The binder covers a largely helical surface on a reverse transcriptase zinc-binding domain-containing protein from Nicotiana, where aromatic and aliphatic side chains lie among lysines and arginines.

Target sequence: MYLKQRGHFSKVSWRRLICNNNGLPKWIFIMFLAAHRRLQTRDRLRRWGCVEDDTCLLCNTEVQTTDHLFFTCSFCAQIWTAMLEWMRIYRQVMTWEHELKWVEQRCRGRSANAEIYKMMLAGSIYYIWQERNARVFQATQRNAEIITRLLVQDLHCRGNVKQRLKGRLLELNYYPNVH

Starting minibinder, 67 residues: NMTPEERRESDFNWEAMESYVADFSPETRRKFYSMLEELGIDNLKDFMEIDSSKLTKEQLLILASVP

This is the structural model for those sequences.
Amino acid sequence: MYLKQRGHFSKVSWRRLICNNNGLPKWIFIMFLAAHRRLQTRDRLRRWGCVEDDTCLLCNTEVQTTDHLFFTCSFCAQIWTAMLEWMRIYRQVMTWEHELKWVEQRCRGRSANAEIYKMMLAGSIYYIWQERNARVFQATQRNAEIITRLLVQDLHCRGNVKQRLKGRLLELNYYPNVH
Amino acid sequence: NMTPEERRESDFNWEAMESYVADFSPETRRKFYSMLEELGIDNLKDFMEIDSSKLTKEQLLILASVP
Repeated sequence: MYLKQRGHFSKVSWRRLICNNNGLPKWIFIMFLAAHRRLQTRDRLRRWGCVEDDTCLLCNTEVQTTDHLFFTCSFCAQIWTAMLEWMRIYRQVMTWEHELKWVEQRCRGRSANAEIYKMMLAGSIYYIWQERNARVFQATQRNAEIITRLLVQDLHCRGNVKQRLKGRLLELNYYPNVH
Repeated sequence: NMTPEERRESDFNWEAMESYVADFSPETRRKFYSMLEELGIDNLKDFMEIDSSKLTKEQLLILASVP
């Protein structure tokens, strides 16, 4: 029996999330790897013998897996919660699998909200991964508030290129609280 | 043989990877693409299917630091 990998989901589902995403291509690439569980998280690196410690460097308390990073890690949850509230979505952070199902189910159309949410998802994943790499390889770090502000700025910069998104982005011209 | 649609998806995904890698230093980009060439990888499907048990420690560290 072929083992189900996250990367073998329906082409229709992935096409809508990947190909119809108005985020930056580099954001979408990292989201694609995350959805397929192909990011080189520390649990994978330990399995390969590259590192001895698989503890997440963002929270320093739990094993760094894809499921941890997106978005139940305490550090990453601060960012994702803030971004959900930025879009006026008041719900708890869910498991990675449920977050993917949520976007697939709730962001099917071409509305500005659906498109901005998919951009926000890809951008959040990218910035979390970038922060993880900065701490591992560059010995630098940023807090969740700084990352959230940068992400909001990038969403406006990227989204204002698209005429269909400008109206909704005017309503999102603020920074969410990060707690 | 890929369908035209499958070819478009493959090209998009490879271009997205190139966009990500473009933010790295020239030295890091050279190491990454040199590794892909050594492994015979020229598409994202093959990249996603890399067998890490067959990689050197240096190749694994390149994969850990770039994507």

Every structure and every change in binding described here is computed, with nothing measured. Each design makes swaps in the current lead, the best binder so far. Target residues are marked as such, and all others are the binder's.

What do Glu9Asn, Ser19Gly and Ser52Pro do to the starting binder? Predicted binding is much weaker, with no reliable pose. Glu9 had formed a salt bridge with target Arg15, which asparagine cannot replace, and glycine may loosen the first helix.

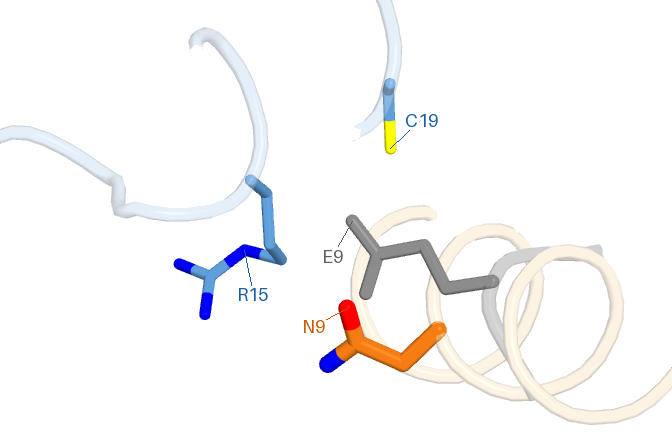
Glu9Asn is shown near target Arg15 and Cys19, with the old side chain gray, the new one orange and target residues blue. Throughout, dashed lines are the polar contacts of just the one model drawn; only those that persist from model to model count as bonds in the text.

How do Phe47Val, Leu60Tyr and Leu63Lys fare? They bring a large predicted loss and leave the binder's placement uncertain. Tyrosine may fit poorly where Leu60 rested against target Trp48 and Cys50, while the other swaps may weaken the binder's own packing.

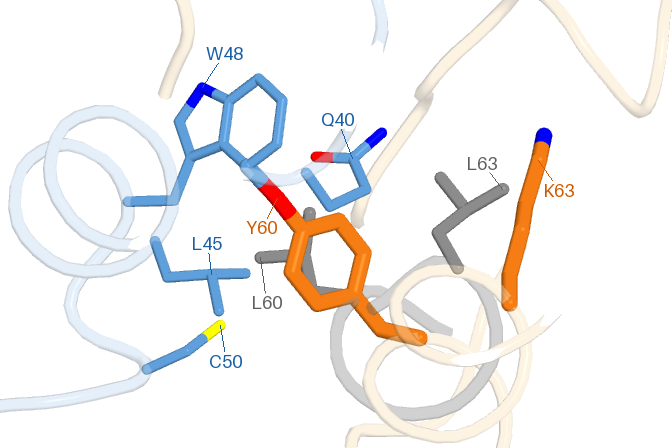
Leu60Tyr and Leu63Lys appear with target Gln40, Leu45, Trp48 and Cys50.

What follows from Asp46Lys, Met48Leu and Ser52Asp? Predicted binding is stronger, and this becomes the current lead. Like the serine, Asp52 lies against target Trp48, but it adds salt bridges to target Arg38 and Arg44 and a hydrogen bond to target Gln40. A carboxylate suits this basic patch and plausibly helps, though its effect is not isolated. Lys46 makes no lasting contact, and Leu48 gives up target Leu33.

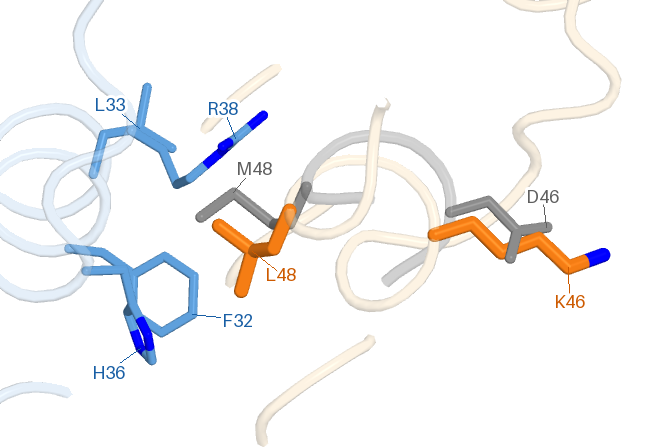
Met48Leu and Asp46Lys appear with target Phe32, Leu33, His36 and Arg38.

What does Ala16Asn do alone? It gives a predicted gain and joins the current lead. Both side chains touch target Pro25 and Phe29 from the first helix, while nearby Phe12 trades target Ile28 for target Cys19. These contacts offer no clear explanation.

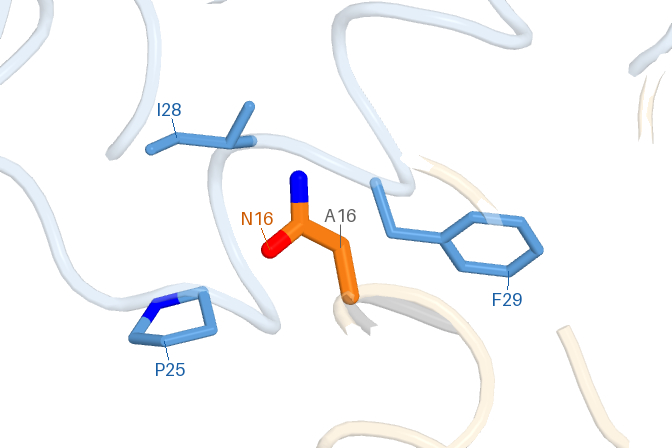
Ala16Asn is shown with target Pro25, Ile28 and Phe29.

How about Val66Leu, in the fourth helix? This design is expected to be a much weaker binder. Valine had no steady partner, whereas Leu66 makes backbone hydrogen bonds to target Trp129 and Asn133. However, the binder shifts and Glu6 loses its salt bridge to target Lys11, suggesting that the local bonds come at a wider cost.

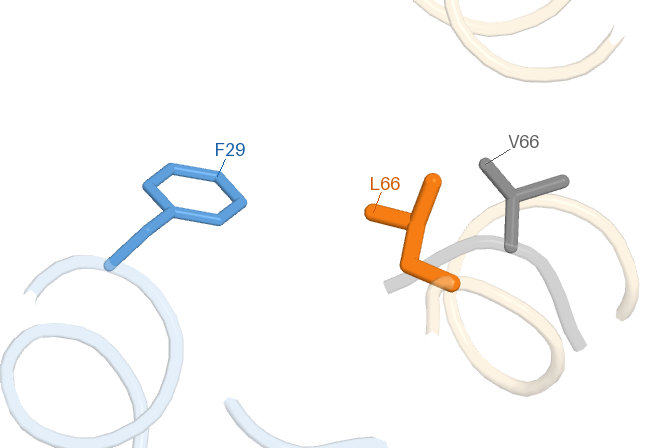
Val66Leu is shown with target Phe29.

What happens with Leu48Ile, in the third helix? Predicted binding is weaker. Isoleucine keeps leucine's contacts with target Phe32, His36 and Arg38, but Asn13 leaves target Phe32 and Asn16 leaves target Pro25. Branching closer to the backbone may suit this helix less well.

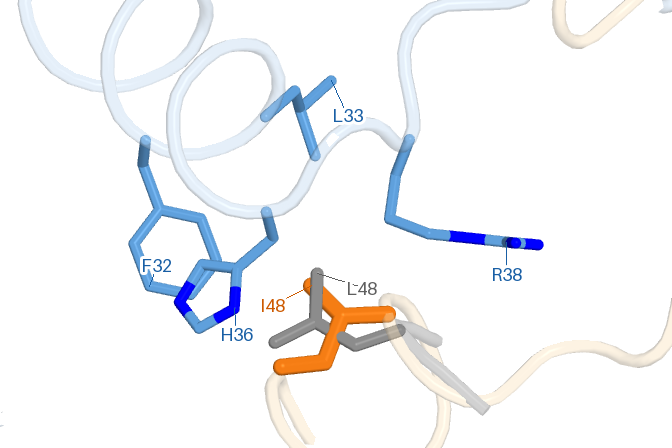
Leu48Ile appears with target Phe32, Leu33, His36 and Arg38.

What comes of Glu9Lys, Asp52Leu and Leu63Glu? The result is a large predicted loss. Leu52 touches target Arg44 and Trp48 but cannot make aspartate's salt bridge or hydrogen bond. The binder also moves, bringing Lys9 against target Phe9 and Arg7 near target Arg37, where like charges may repel.

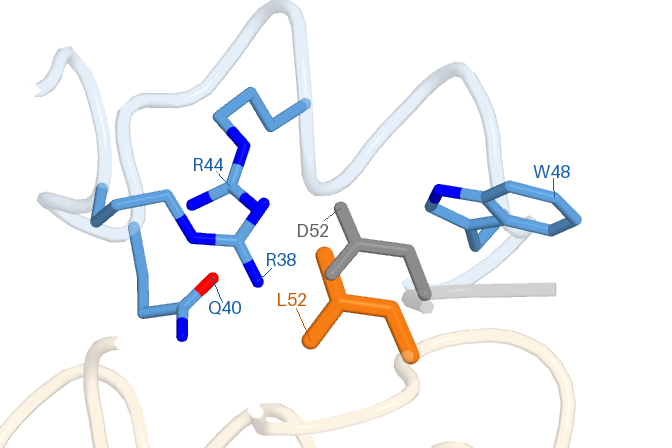
Asp52Leu is shown with target Arg38, Gln40, Arg44 and Trp48.

How does the current lead respond to Phe12Arg, Phe47Asp and Ala64Ser? Its predicted binding weakens. With charges replacing aromatic rings, position 12 loses target Ile18 and position 47 trades target Leu33 for target His36. Ser64 also gives up alanine's contact with target Leu45, so reduced hydrophobic packing is a plausible shared cause.

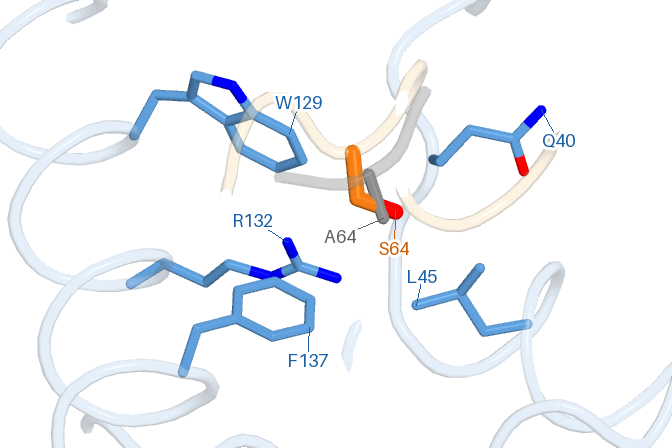
Ala64Ser appears with target Gln40, Leu45, Trp129, Arg132 and Phe137.

What about Glu6Arg, Ser19Leu and Asp52Gln? A much weaker binder is expected. Leu19 settles against target Pro25, and Gln52 hydrogen-bonds to target Gln40 and Arg44. Yet the salt bridges from Glu6 to target Lys11 and from Asp52 to target Arg44 are gone, suggesting that negative charge matters on this basic surface.

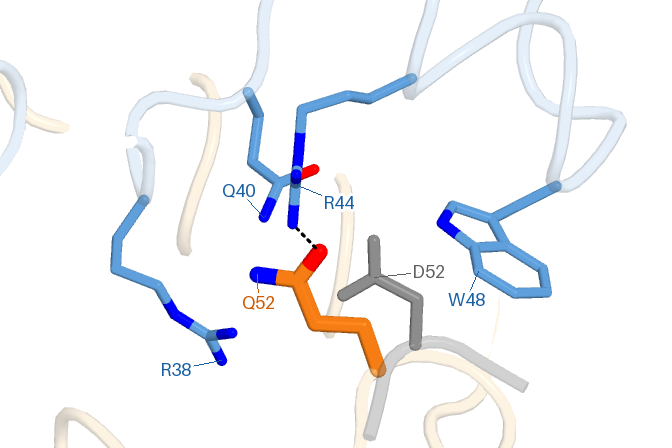
Asp52Gln is shown with target Arg38, Gln40, Arg44 and Trp48.

Where do Glu9Leu, Asn16Ser and Asp52Asn take the design? They produce a predicted loss. Leu9 gains target Ile18, and Ser16 keeps asparagine's partners. Asn52 preserves aspartate's shape and its hydrogen bond to target Gln40, but lacks the salt bridge to target Arg44. Charge is again a likely factor, though the other swaps may contribute.

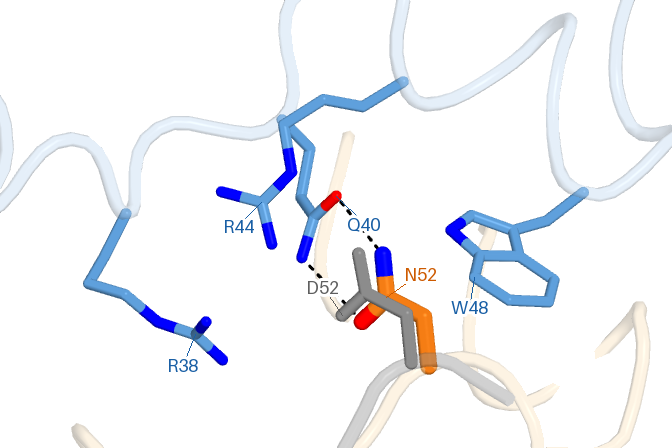
Asp52Asn appears with target Arg38, Gln40, Arg44 and Trp48.

What results from Phe12Met, Leu60Arg and Leu61Trp? Predicted binding is about the same, so the current lead stays. Arg60 retains leucine's packing and adds a hydrogen bond to the backbone of target Trp48, while Trp61 reaches beyond target Cys50 to target Val51 and Phe137. These additions may be offset as Met12 loses target Ile18 and Asp52 loses target Gln40.

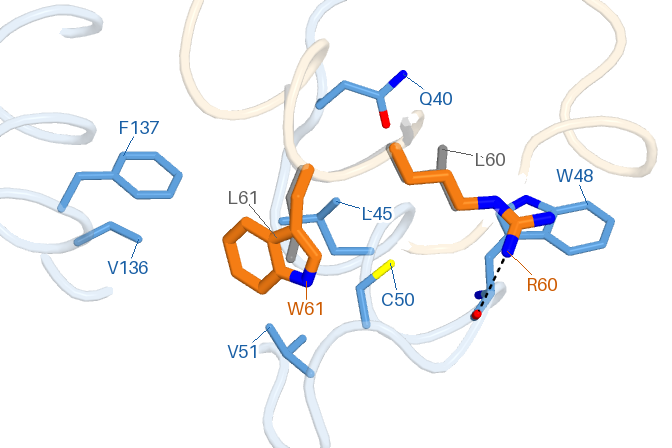
Leu60Arg and Leu61Trp appear with target residues including Trp48, Cys50, Val51 and Phe137.

How do Tyr20Gln, Ile50Gln and Lys57Ser work out? Predicted binding is far weaker, and no dependable pose emerges. Tyr20 had nestled among target Lys26, Phe29, Ile30 and Tyr126, a site glutamine probably fills poorly. Serine also lacks the long chain that Lys57 laid against target Gly49 and Cys50.

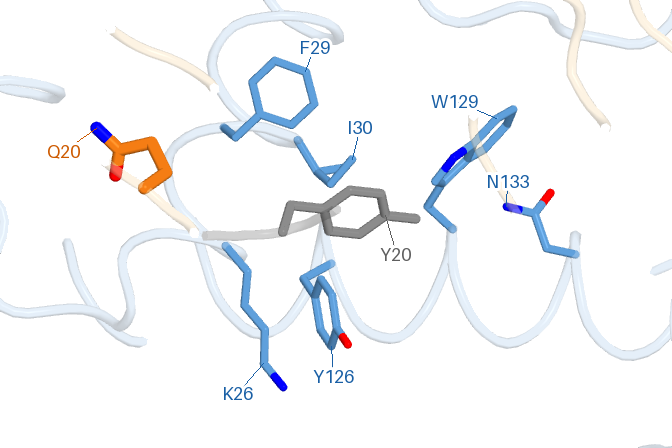
Tyr20Gln is laid onto the earlier design's pose, with target residues including Lys26, Phe29, Ile30 and Tyr126.

What does Leu44Pro do in the third helix? It causes a large predicted loss. Leucine touched target Phe32, whereas proline meets target Phe29, and Leu48 loses its backbone hydrogen bond to target Arg38. Proline lacks the amide hydrogen used in helical bonding and probably distorts this segment.

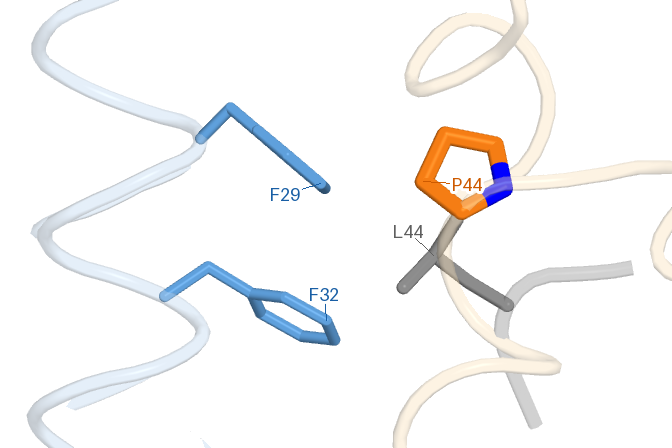
Leu44Pro is shown with target Phe29 and Phe32.

What happens with Ser19Trp, Ile50His and Ser53Leu? The design is expected to bind far more weakly and cannot be placed with confidence. Ser19 had only grazed the target, Ile50's backbone had bonded to target Arg38, and Ser53 had touched target Trp48. Crowding is possible, but no trustworthy contacts confirm it.

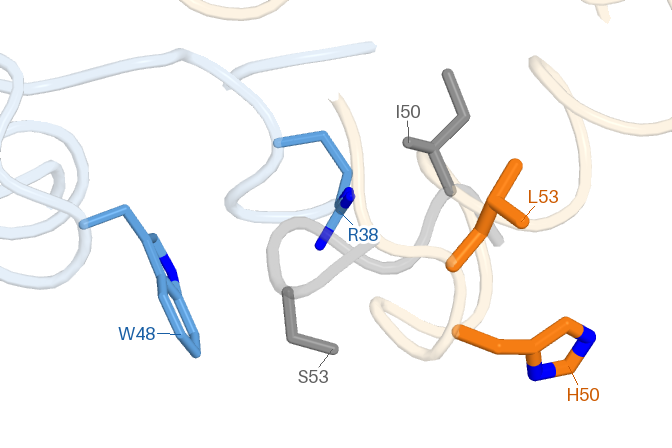
Ile50His and Ser53Leu are laid onto the earlier design's pose, with target Arg38 and Trp48.

How does Asn16Phe compare? Predicted binding is weaker. The ring keeps target Pro25 and Phe29 and adds target Ile28, but Glu6 loses its salt bridge to target Lys11. A side chain this large may change how the first helix sits.

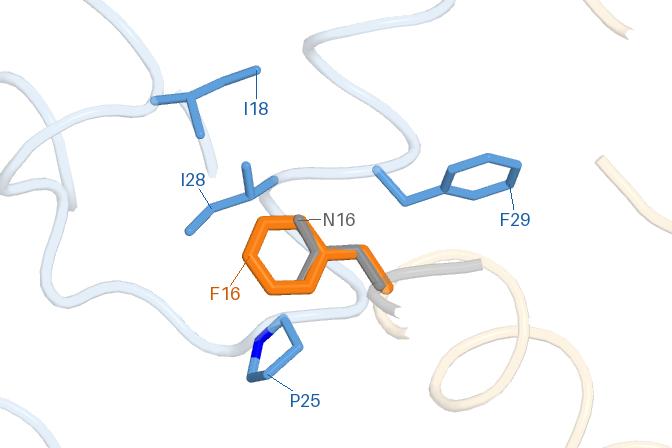
Asn16Phe appears with target Ile18, Pro25, Ile28 and Phe29.

What do Glu6Val, Tyr20Asn and Ala64Leu bring? The predicted loss is large, with no convincing bound arrangement. The swaps remove the charge that paired with target Lys11 and the ring beside target Phe29. Leucine may also be too big where Ala64 met target Leu45 and Phe137.

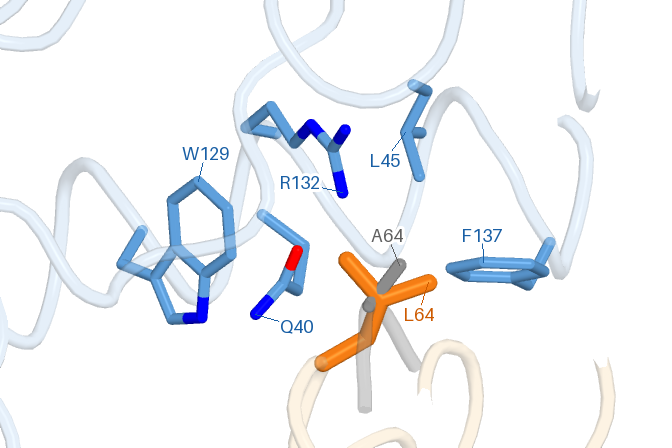
Ala64Leu is shown with target Gln40, Leu45, Trp129, Arg132 and Phe137.

What comes of Asn13Met, Leu48Met and Ile50Leu? This design is expected to be a stronger binder and becomes the current lead. Where Asn13 touched only target Phe32, Met13 also reaches target Ile18, Ile28 and Phe29. Met48 adds target Tyr2 and Leu33, and Leu50 keeps the backbone hydrogen bond to target Arg38. Flexible methionines plausibly fit this hydrophobic patch well, though no single swap can take the credit.

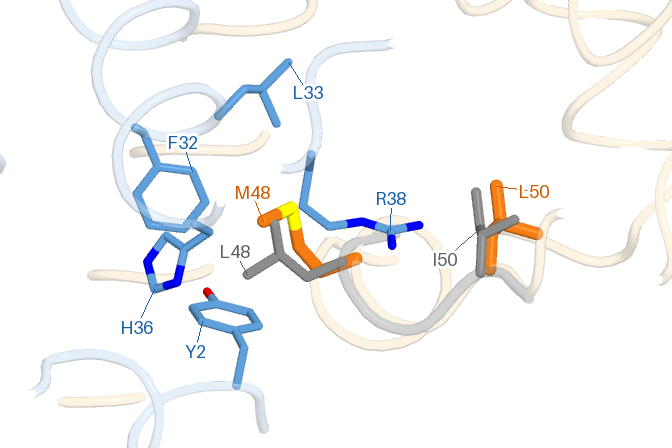
Leu48Met and Ile50Leu appear with target Tyr2, Phe32, Leu33, His36 and Arg38.

How do Tyr20Asn, Leu61Ile and Pro67Leu fare? They give a predicted loss. The binder shifts, and Asn20 touches only target Pro25, abandoning all of tyrosine's partners, which may explain the decline. Ile61 still meets target Cys50, while the backbone hydrogen bond at position 67 moves from target Trp129 to target Gln130.

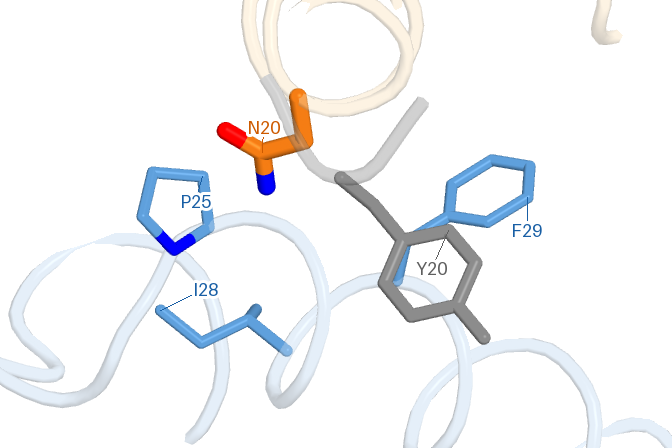
Tyr20Asn is shown with target Pro25, Ile28 and Phe29, with the old binder laid onto the new pose.

The best design overall carries Asn13Met, Ala16Asn, Asp46Lys, Ile50Leu and Ser52Asp, with position 48 back at its original methionine. Its predicted binding is much stronger than the starting binder's, and its interface is modelled with confidence.

Best sequence: NMTPEERRESDFMWENMESYVADFSPETRRKFYSMLEELGIDNLKKFMELDDSKLTKEQLLILASVP

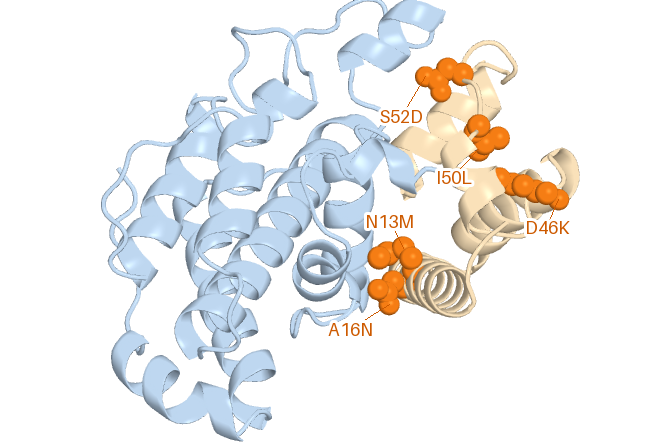
The whole final complex shows the target in pale blue and the binder in pale orange, with side chains that differ from the start as orange spheres.

Against this target, the predictions favor hydrophobic packing around target Phe29 and Phe32, supplied by methionines at 13 and 48, an aromatic Tyr20 and Leu44. They also favor acidic side chains facing basic ones: Asp52 with target Arg44, and Glu6 with target Lys11. Asparagine does best among the residues tried at 16. The backbones at 48 and 50 hold target Arg38, Leu60 covers target Trp48 and Cys50, and a small Ala64 fits against target Leu45 and Phe137.

Single swaps argue against proline at 44, isoleucine at 48, phenylalanine at 16 and leucine at 66. Combined swaps suggest, less directly, avoiding the removal of Tyr20's ring or the charges at 6 and 52. An added local contact can still accompany weaker predicted binding when contacts elsewhere are lost.